User: What chemical problem does this site on acylphosphatase, from a Deltaproteobacteria bacterium, pose for a 90-residue minibinder?

Target: MVLRLQIYGRVQGVYYRASTQKYARSLGLVGWVRNRSDGSVELCALDRENPQMDSSKYAQLQDWCHKGPTHANVIRVECNWLEQIEDWSDFLILQTT

Starting binder: HPKVFLARIKGQLEVIEELKEKLEKAKKKNNKKEIKKYENELKELLYDMDDSELEYGLEQIKNDPEMKKKYLKYKKQLLKYRKEFKKKHQ

Modelled complex:
């Protein structure tokens, strides 16, 4: 299972993507984060070692995303679980879509 | 949502201005810990959006001449602050 989050608030232009990448990498998670054209931030994360919904790494990333970096103001976090369709070797920042 | 991209760069500049003020206050107090903190935060905000992100925002608003003019003005100010920051850290 892949964790998908969409984060709403003042979350673009405040170092959110780079901070998320650093934190996800520190947990050993792979996937990506990007800005969305509606002003939100979207991510997908995979725990390759324990790809189950009860992985503590997914919970830690979700908790972090509710706060974000110092200058972010997170209003809402949406969570979806996806079947693993792709595999990733790192946690990357993707282009805005 | 073209307005989202104008608000994003405007909001980014507002935080940068606030950090520049906090940094000046920290320097007057000789508070080395705050100086390092605010310089790091300022660096993070200045470079959060790379050139491709800035161009993406411009592309989304280019059909509204008033928003395009404002966006280009804000982008110019952001790039000016980046130049100033680089000179201090040479």
């Amino acid at each position: 299972m892949v964790l998908r989050l969409q984060i709403y608030g003042r979350v673009q232009g405040v170092y959110y993507r780079a901070s998320t990448q650093k934190y996800a990498r520190s947990l050993g998670l792979v996937g990506w984060v990007r800005n969305r054209s509606d002003g939100s931030v979207e991510l997908c994360a995979l725990d390759r070692e324990n790809p189950q919904m009860d992985s503590s790494k997914y919970a830690q990333l979700q908790d972090w995303c509710h706060k974000g970096p110092t200058h972010a103001n997170v209003i809402r976090v949406e969570c979806n679980w996806l079947e693993q369709i792709e595999d990733w070797s790192d946690f990357l920042i993707l282009q805005t879509t | 949502h073209p307005k989202v991209f104008l608000a994003r760069i405007k909001g980014q500049l507002e935080v940068i201005e606030e950090l520049k003020e906090k940094l000046e206050k920290a320097k007057k107090k000789n508070n080395k810990k705050e100086i390092k903190k605010y310089e790091n935060e300022l660096k993070e905000l200045l470079y959060d959006m790379d050139d491709s992100e800035l161009e993406y925002g411009l592309e989304q608003i280019k059909n509204d001449p008033e928003m395009k003019k404002k966006y280009l003005k804000y982008k110019k100010q952001l790039l000016k602050y980046r130049k100033e920051f680089k000179k201090k850290h040479q």

Expert: Much of the site is loop, so a helical binder has to accommodate exposed backbone as well as charged, polar and aromatic side chains. Covering polar groups costs them their water, which new hydrogen bonds must repay. The target offers a loop from Gln12 to Tyr15, nearby Arg17 and His71, a turn at Ser37 and Asp38, and a tail around Thr96. All structures and binding effects here come from a predictive model, not from laboratory measurement.

User: What happens with p.Gln12Ala and p.Leu45Ile in the binder?

Expert: They bring a large predicted gain, and this variant becomes the template. In helix 2, Leu45 only grazes the target, whereas Ile45 rests against its Val14 and His71. In helix 1, Ala12 largely gives up the contact with target Gly13, which binder Met49 picks up. Better nonpolar fit may be responsible, but neither replacement is tested alone.

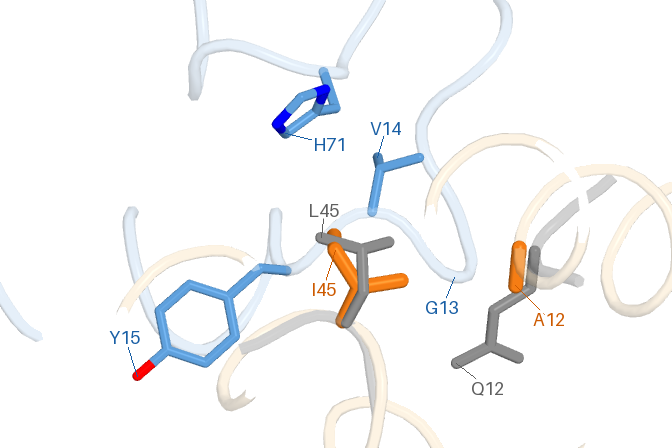
Binder p.Leu45Ile and p.Gln12Ala near target Gly13, Val14, Tyr15 and His71, with old side chains gray, new ones orange and target residues blue. Throughout, dashed lines are the polar contacts of just the one model drawn; the discussion ignores those that don't recur across predictions.

User: And p.Phe5Tyr with p.Leu19Ile?

Expert: Predicted binding is much weaker. In helix 1, Phe5 lies against target Ser37, while Tyr5 meets Thr96 instead; Ile19 keeps the contact with His71. Binder Glu53 loses touch with target Arg17 and Asn35, and Met49 with Gly13. The added hydroxyl or the shifted branch may disturb how the binder sits.

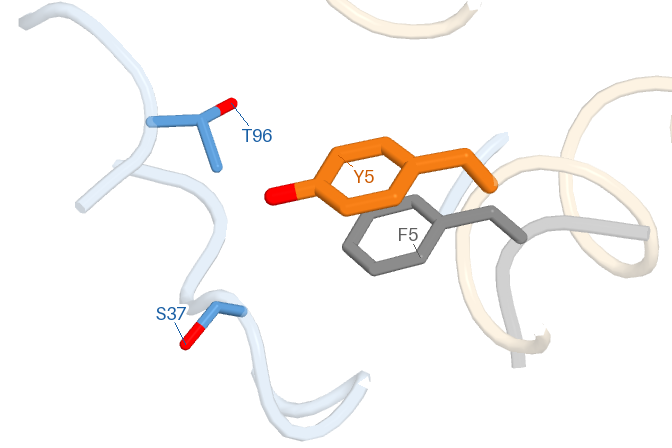
Binder p.Phe5Tyr with target Ser37 and Thr96.

User: What about p.His1Ser and p.Gly11Asn?

Expert: The pair is expected to enhance affinity and joins the template. At the binder's tip, Ser1 trades histidine's contact with target Asp38 for a backbone-to-backbone hydrogen bond with Ser37. In helix 1, Gly11 hardly reaches target Arg10, while Asn11 lies against it and bonds to the Gln12 backbone. Binder Arg8 also gains a bond to Thr96. The new hydrogen bonds plausibly outweigh some packing lost elsewhere, though the credit cannot be divided.

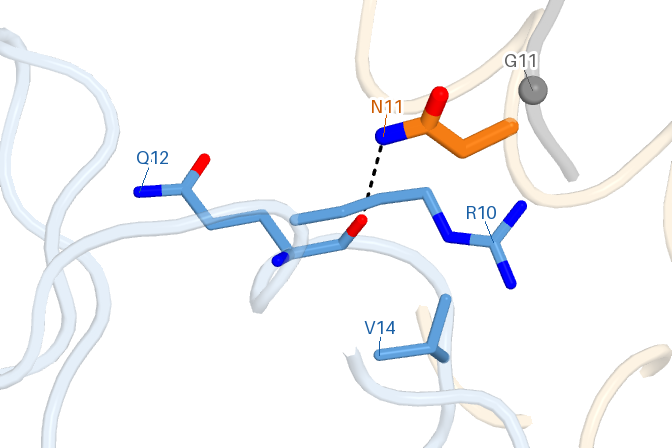
Binder p.Gly11Asn with target Arg10, Gln12 and Val14.

User: How do p.Val4Ala and p.Arg8Asp fare?

Expert: The variant scores far below the template. In helix 1, Val4 covers target Ser37, Asp38 and Gly39, while Ala4 touches only Asp38. Asp8 still meets target Gln12 but lacks arginine's hydrogen bonds to Gln12 and Thr96. A short acid cannot reach or donate as arginine does, although this pair alone cannot assign the blame.

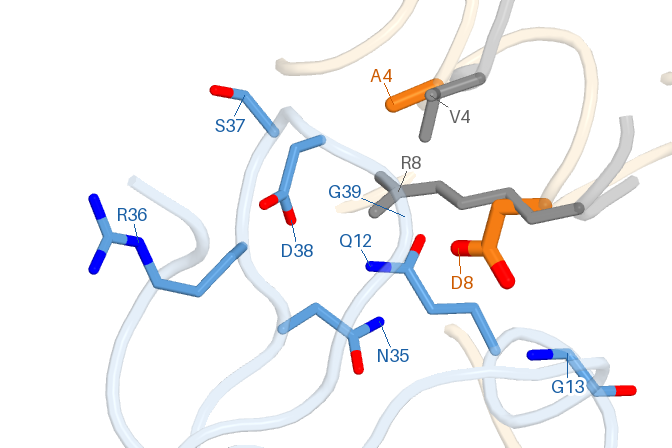
Binder p.Val4Ala and p.Arg8Asp near target Gln12, Ser37, Asp38 and Gly39.

User: What do p.Arg8Gln and p.Glu53Leu do?

Expert: They give a large predicted loss. In the template, Arg8 and helix 3's Glu53 both hydrogen-bond to target Thr96. Glutamine is shorter than arginine, and leucine's side chain cannot hydrogen-bond, so the hold on the tail may fail. The variant cannot be placed reliably, leaving its contacts unknown.

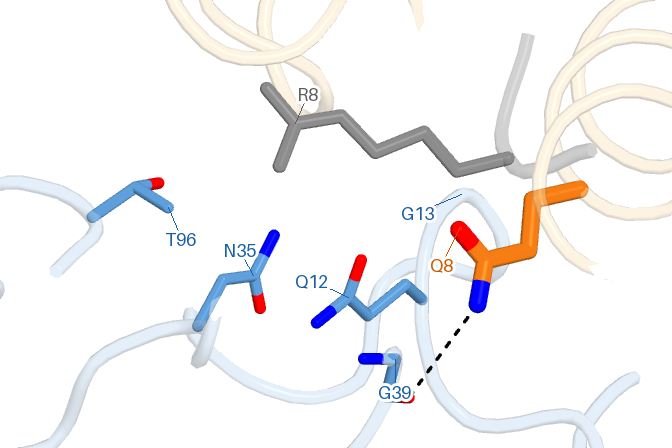
Binder p.Arg8Gln near target Gln12, Asn35 and Thr96.

User: And p.Glu44Asn with p.Asp48Arg?

Expert: This pair is expected to reduce affinity sharply. Glu44, in helix 2, normally leans on target Tyr15. Asp48, in the following loop, bonds to the backbone of target Val14 and Tyr15 and forms a salt bridge with Arg17. Arginine would put a bulky positive group where an anion seems suited, but no dependable binding arrangement emerges to confirm that.

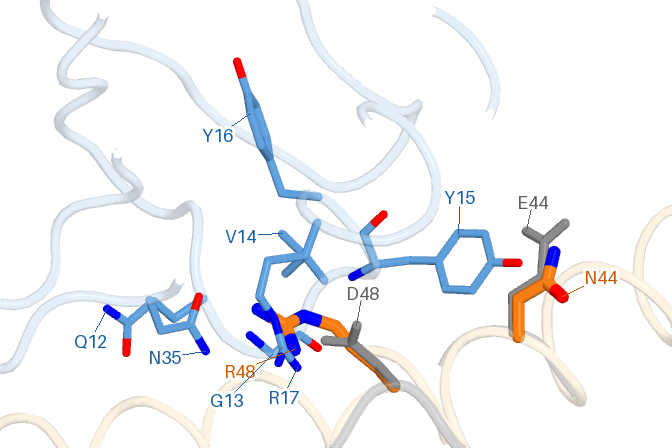
Binder p.Asp48Arg and p.Glu44Asn, laid onto the template's pose, near target Gly13, Val14, Tyr15 and Arg17.

User: What does p.Tyr56Leu do by itself?

Expert: Predicted binding is much weaker. Either side chain at this helix 3 position touches target Thr96, yet binder Glu41 loses its bond to His71, and Asp48 its bond to the Val14 backbone. The broad ring may help set the binder's orientation; the local contact does not explain the result.

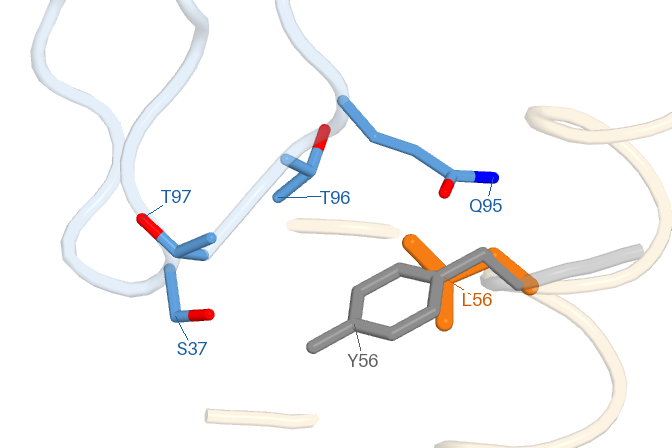
Binder p.Tyr56Leu near target Gln95, Thr96 and Thr97.

User: And p.Glu53Asp?

Expert: It scores below the template. Glu53 bonds to both the backbone and side chain of target Thr96. Asp53, a methylene shorter, forms a salt bridge with target Arg17 instead. The charge is unchanged, so reaching the tail appears to be worth more than that ion pair.

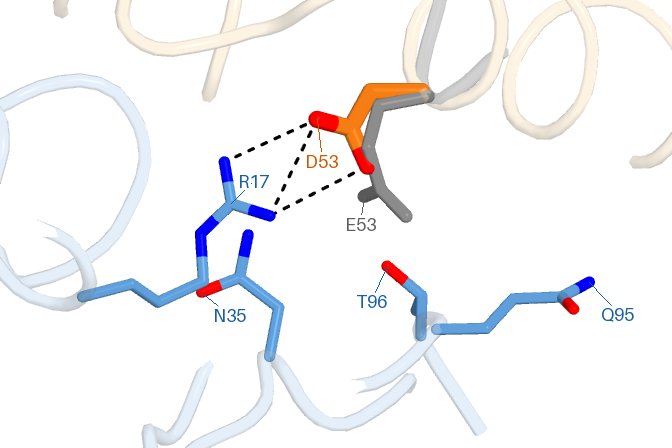
Binder p.Glu53Asp with target Arg17 and Thr96.

User: What comes of p.Val4Met and p.Ile45Val?

Expert: A large predicted loss follows. Met4 keeps only Gly39 of valine's contacts along the target's turn. Val45 loses isoleucine's packing against target Val14 and merely brushes Gly13 and Tyr15, while the bond from binder Glu41 to His71 disappears. Valine may be too short at 45, or methionine too long at 4.

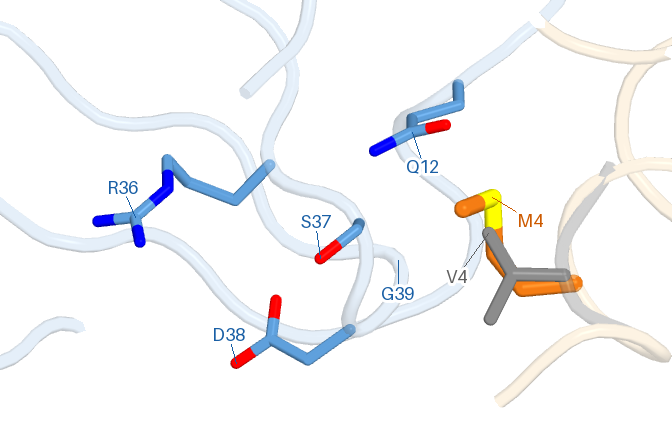
Binder p.Val4Met near target Ser37, Asp38 and Gly39.

User: How about p.Glu41His and p.Ile45Phe?

Expert: Together they score well below the template. In helix 2, His41 makes no lasting target contact, whereas Glu41 bonds to His71. Phe45 touches target Val14, Tyr15 and His71, but binder Leu19 loses His71 and Asp48 loses its Val14 bond. The larger ring may be gaining contacts at its neighbours' expense.

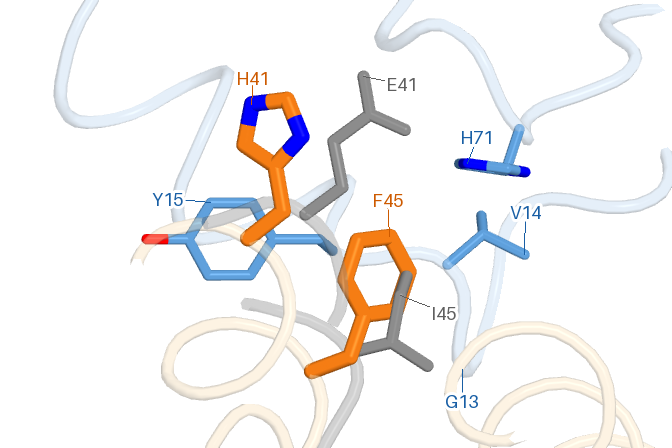
Binder p.Ile45Phe and p.Glu41His near target Val14, Tyr15 and His71.

User: What about p.Met49Ile?

Expert: Predicted binding is essentially unchanged, and the template keeps methionine. In this binder loop, Met49 only skims target Gly13 and Arg17, while Ile49 settles against Gly13. That extra contact brings no evident benefit.

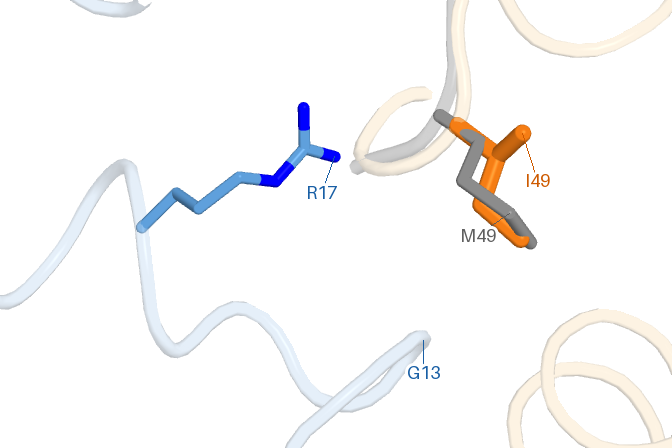
Binder p.Met49Ile with target Gly13 and Arg17.

User: And p.Glu44Arg with p.Glu53Tyr?

Expert: They are expected to reduce affinity greatly. The replacements remove the glutamates that meet target Tyr15 and Thr96, and the binder's position becomes too uncertain to describe new contacts. Added bulk or lost negative charge near target Arg17 could be responsible.

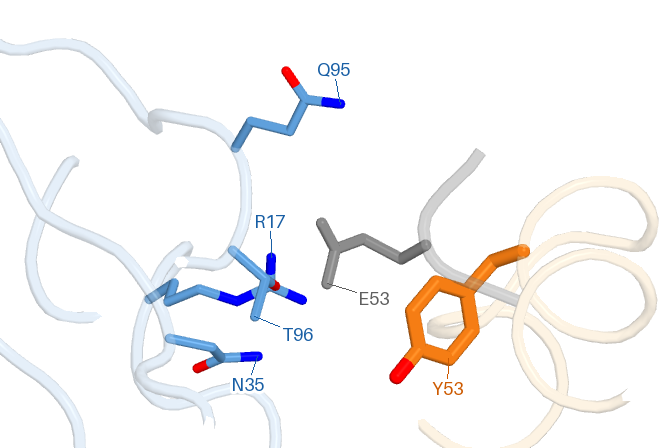
Binder p.Glu53Tyr near target Arg17, Gln95 and Thr96.

User: What happens when p.Glu41Gln accompanies p.Glu53Asp?

Expert: The predicted loss is large. Asp53 again exchanges target Thr96 for Arg17. Gln41 scarcely reaches target His71, losing glutamate's hydrogen bond, and binder Leu19 slips off that ring too. Since p.Glu53Asp alone costs less, the carboxylate at 41 probably matters in its own right.

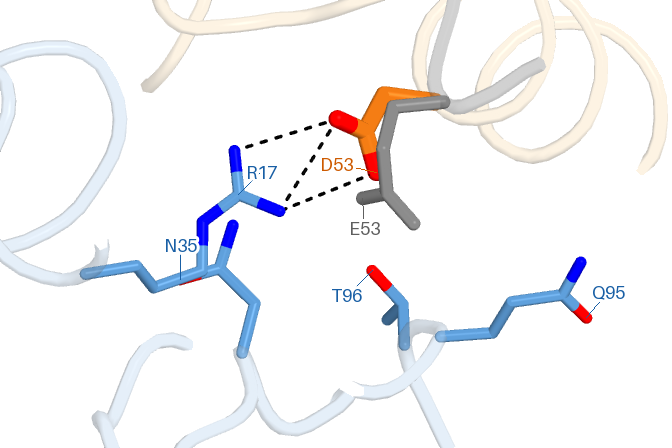
Binder p.Glu53Asp with target Arg17, Asn35 and Thr96.

User: And p.Glu44Gln with p.Asp48Ser?

Expert: This variant scores far below the template. Gln44 still lies against target Tyr15. Ser48 also touches that ring and keeps its backbone bond to Arg17, but bonds to the Gly13 backbone in place of Val14 and Tyr15, and has no salt bridge. Binder Glu53 pairs with Arg17 instead. A hydroxyl seems a poor substitute for the carboxylate, though the charge lost at 44 may contribute.

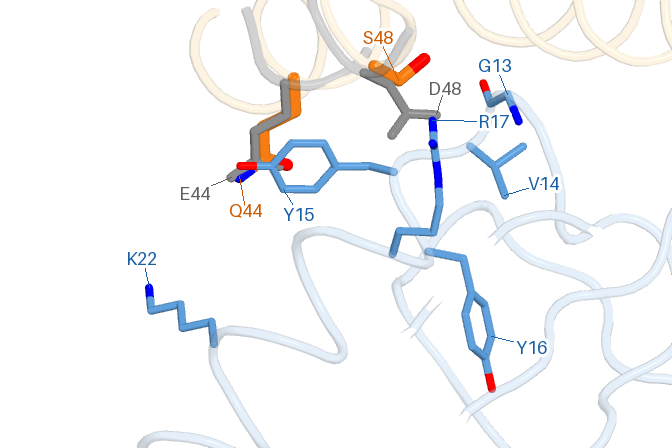
Binder p.Asp48Ser and p.Glu44Gln near target Gly13, Val14, Tyr15 and Arg17.

User: How do p.Val4Ala and p.Arg8Lys compare?

Expert: Predicted binding is weaker than the template's. Ala4 again touches only target Asp38. Lys8 keeps the positive charge and the contact with target Gln12, but not the hydrogen bonds to Gln12 and Thr96. Binder Glu53 lets go of the Thr96 backbone and engages Arg17 and Asn35. Lysine fares better than aspartate, yet charge alone seems unable to reproduce arginine's bonding.

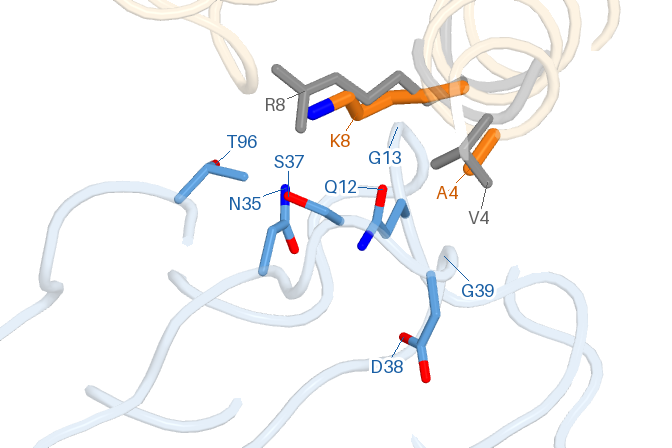
Binder p.Val4Ala and p.Arg8Lys near target Gln12, Asp38 and Thr96.

User: And p.Val4Ala alone?

Expert: It brings a predicted gain and enters the template. Ala4 keeps target Asp38 while giving up Ser37 and Gly39, so the contacts do not explain the improvement. Alanine's preference for helices, or a less crowded fit, may help. The result also points to the Arg8 replacements as the cause of the losses in the earlier Ala4 variants.

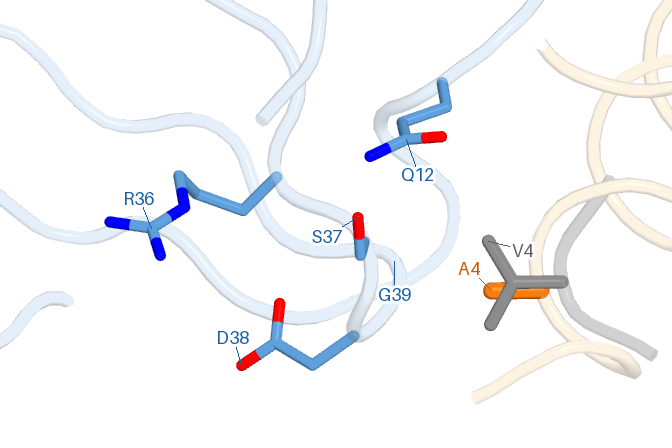
Binder p.Val4Ala near target Ser37, Asp38 and Gly39.

User: Which design is best overall, and what does this target want?

Expert: The best carries p.His1Ser, p.Val4Ala, p.Gly11Asn, p.Gln12Ala and p.Leu45Ile. Its interface is confidently modelled, and its predicted binding is much stronger than the starting binder's.

Final binder: SPKAFLARIKNALEVIEELKEKLEKAKKKNNKKEIKKYENELKEILYDMDDSELEYGLEQIKNDPEMKKKYLKYKKQLLKYRKEFKKKHQ

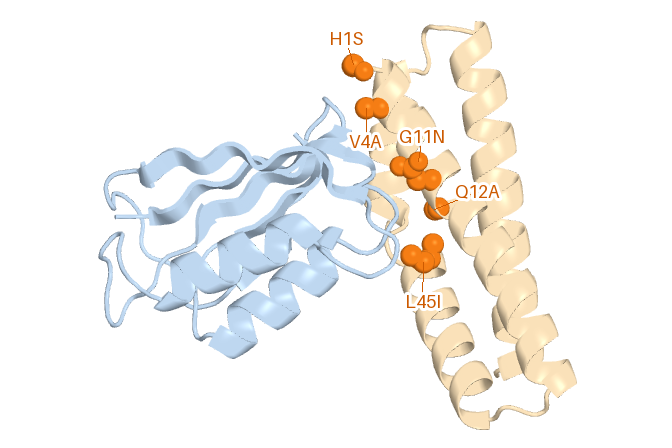
The final complex, with the target pale blue, the binder pale orange and side chains that differ from the start as orange spheres.

The predictions favor a polar core: binder Asp48 against the backbone of target Gly13 to Tyr15 and the charge of Arg17, Glu41 bonding to His71, and Arg8 and Glu53 reaching Thr96, with aromatic Tyr56 alongside. Around it, they favor alanine at binder position 4 and, on evidence from paired replacements, Ile45 against target Val14, small Ala12, Ser1 by Ser37 and Asn11 bonding to the Gln12 backbone. Binder Phe5, Leu19 and Glu44 are best retained, while position 49 accepts methionine or isoleucine.

The predictions argue against shortening Arg8 or Glu53, replacing the Tyr56 ring with leucine, or neutralizing or reversing the interface acids. Side chains with the reach and chemistry to satisfy the target's polar groups appear to count for more than extra contact.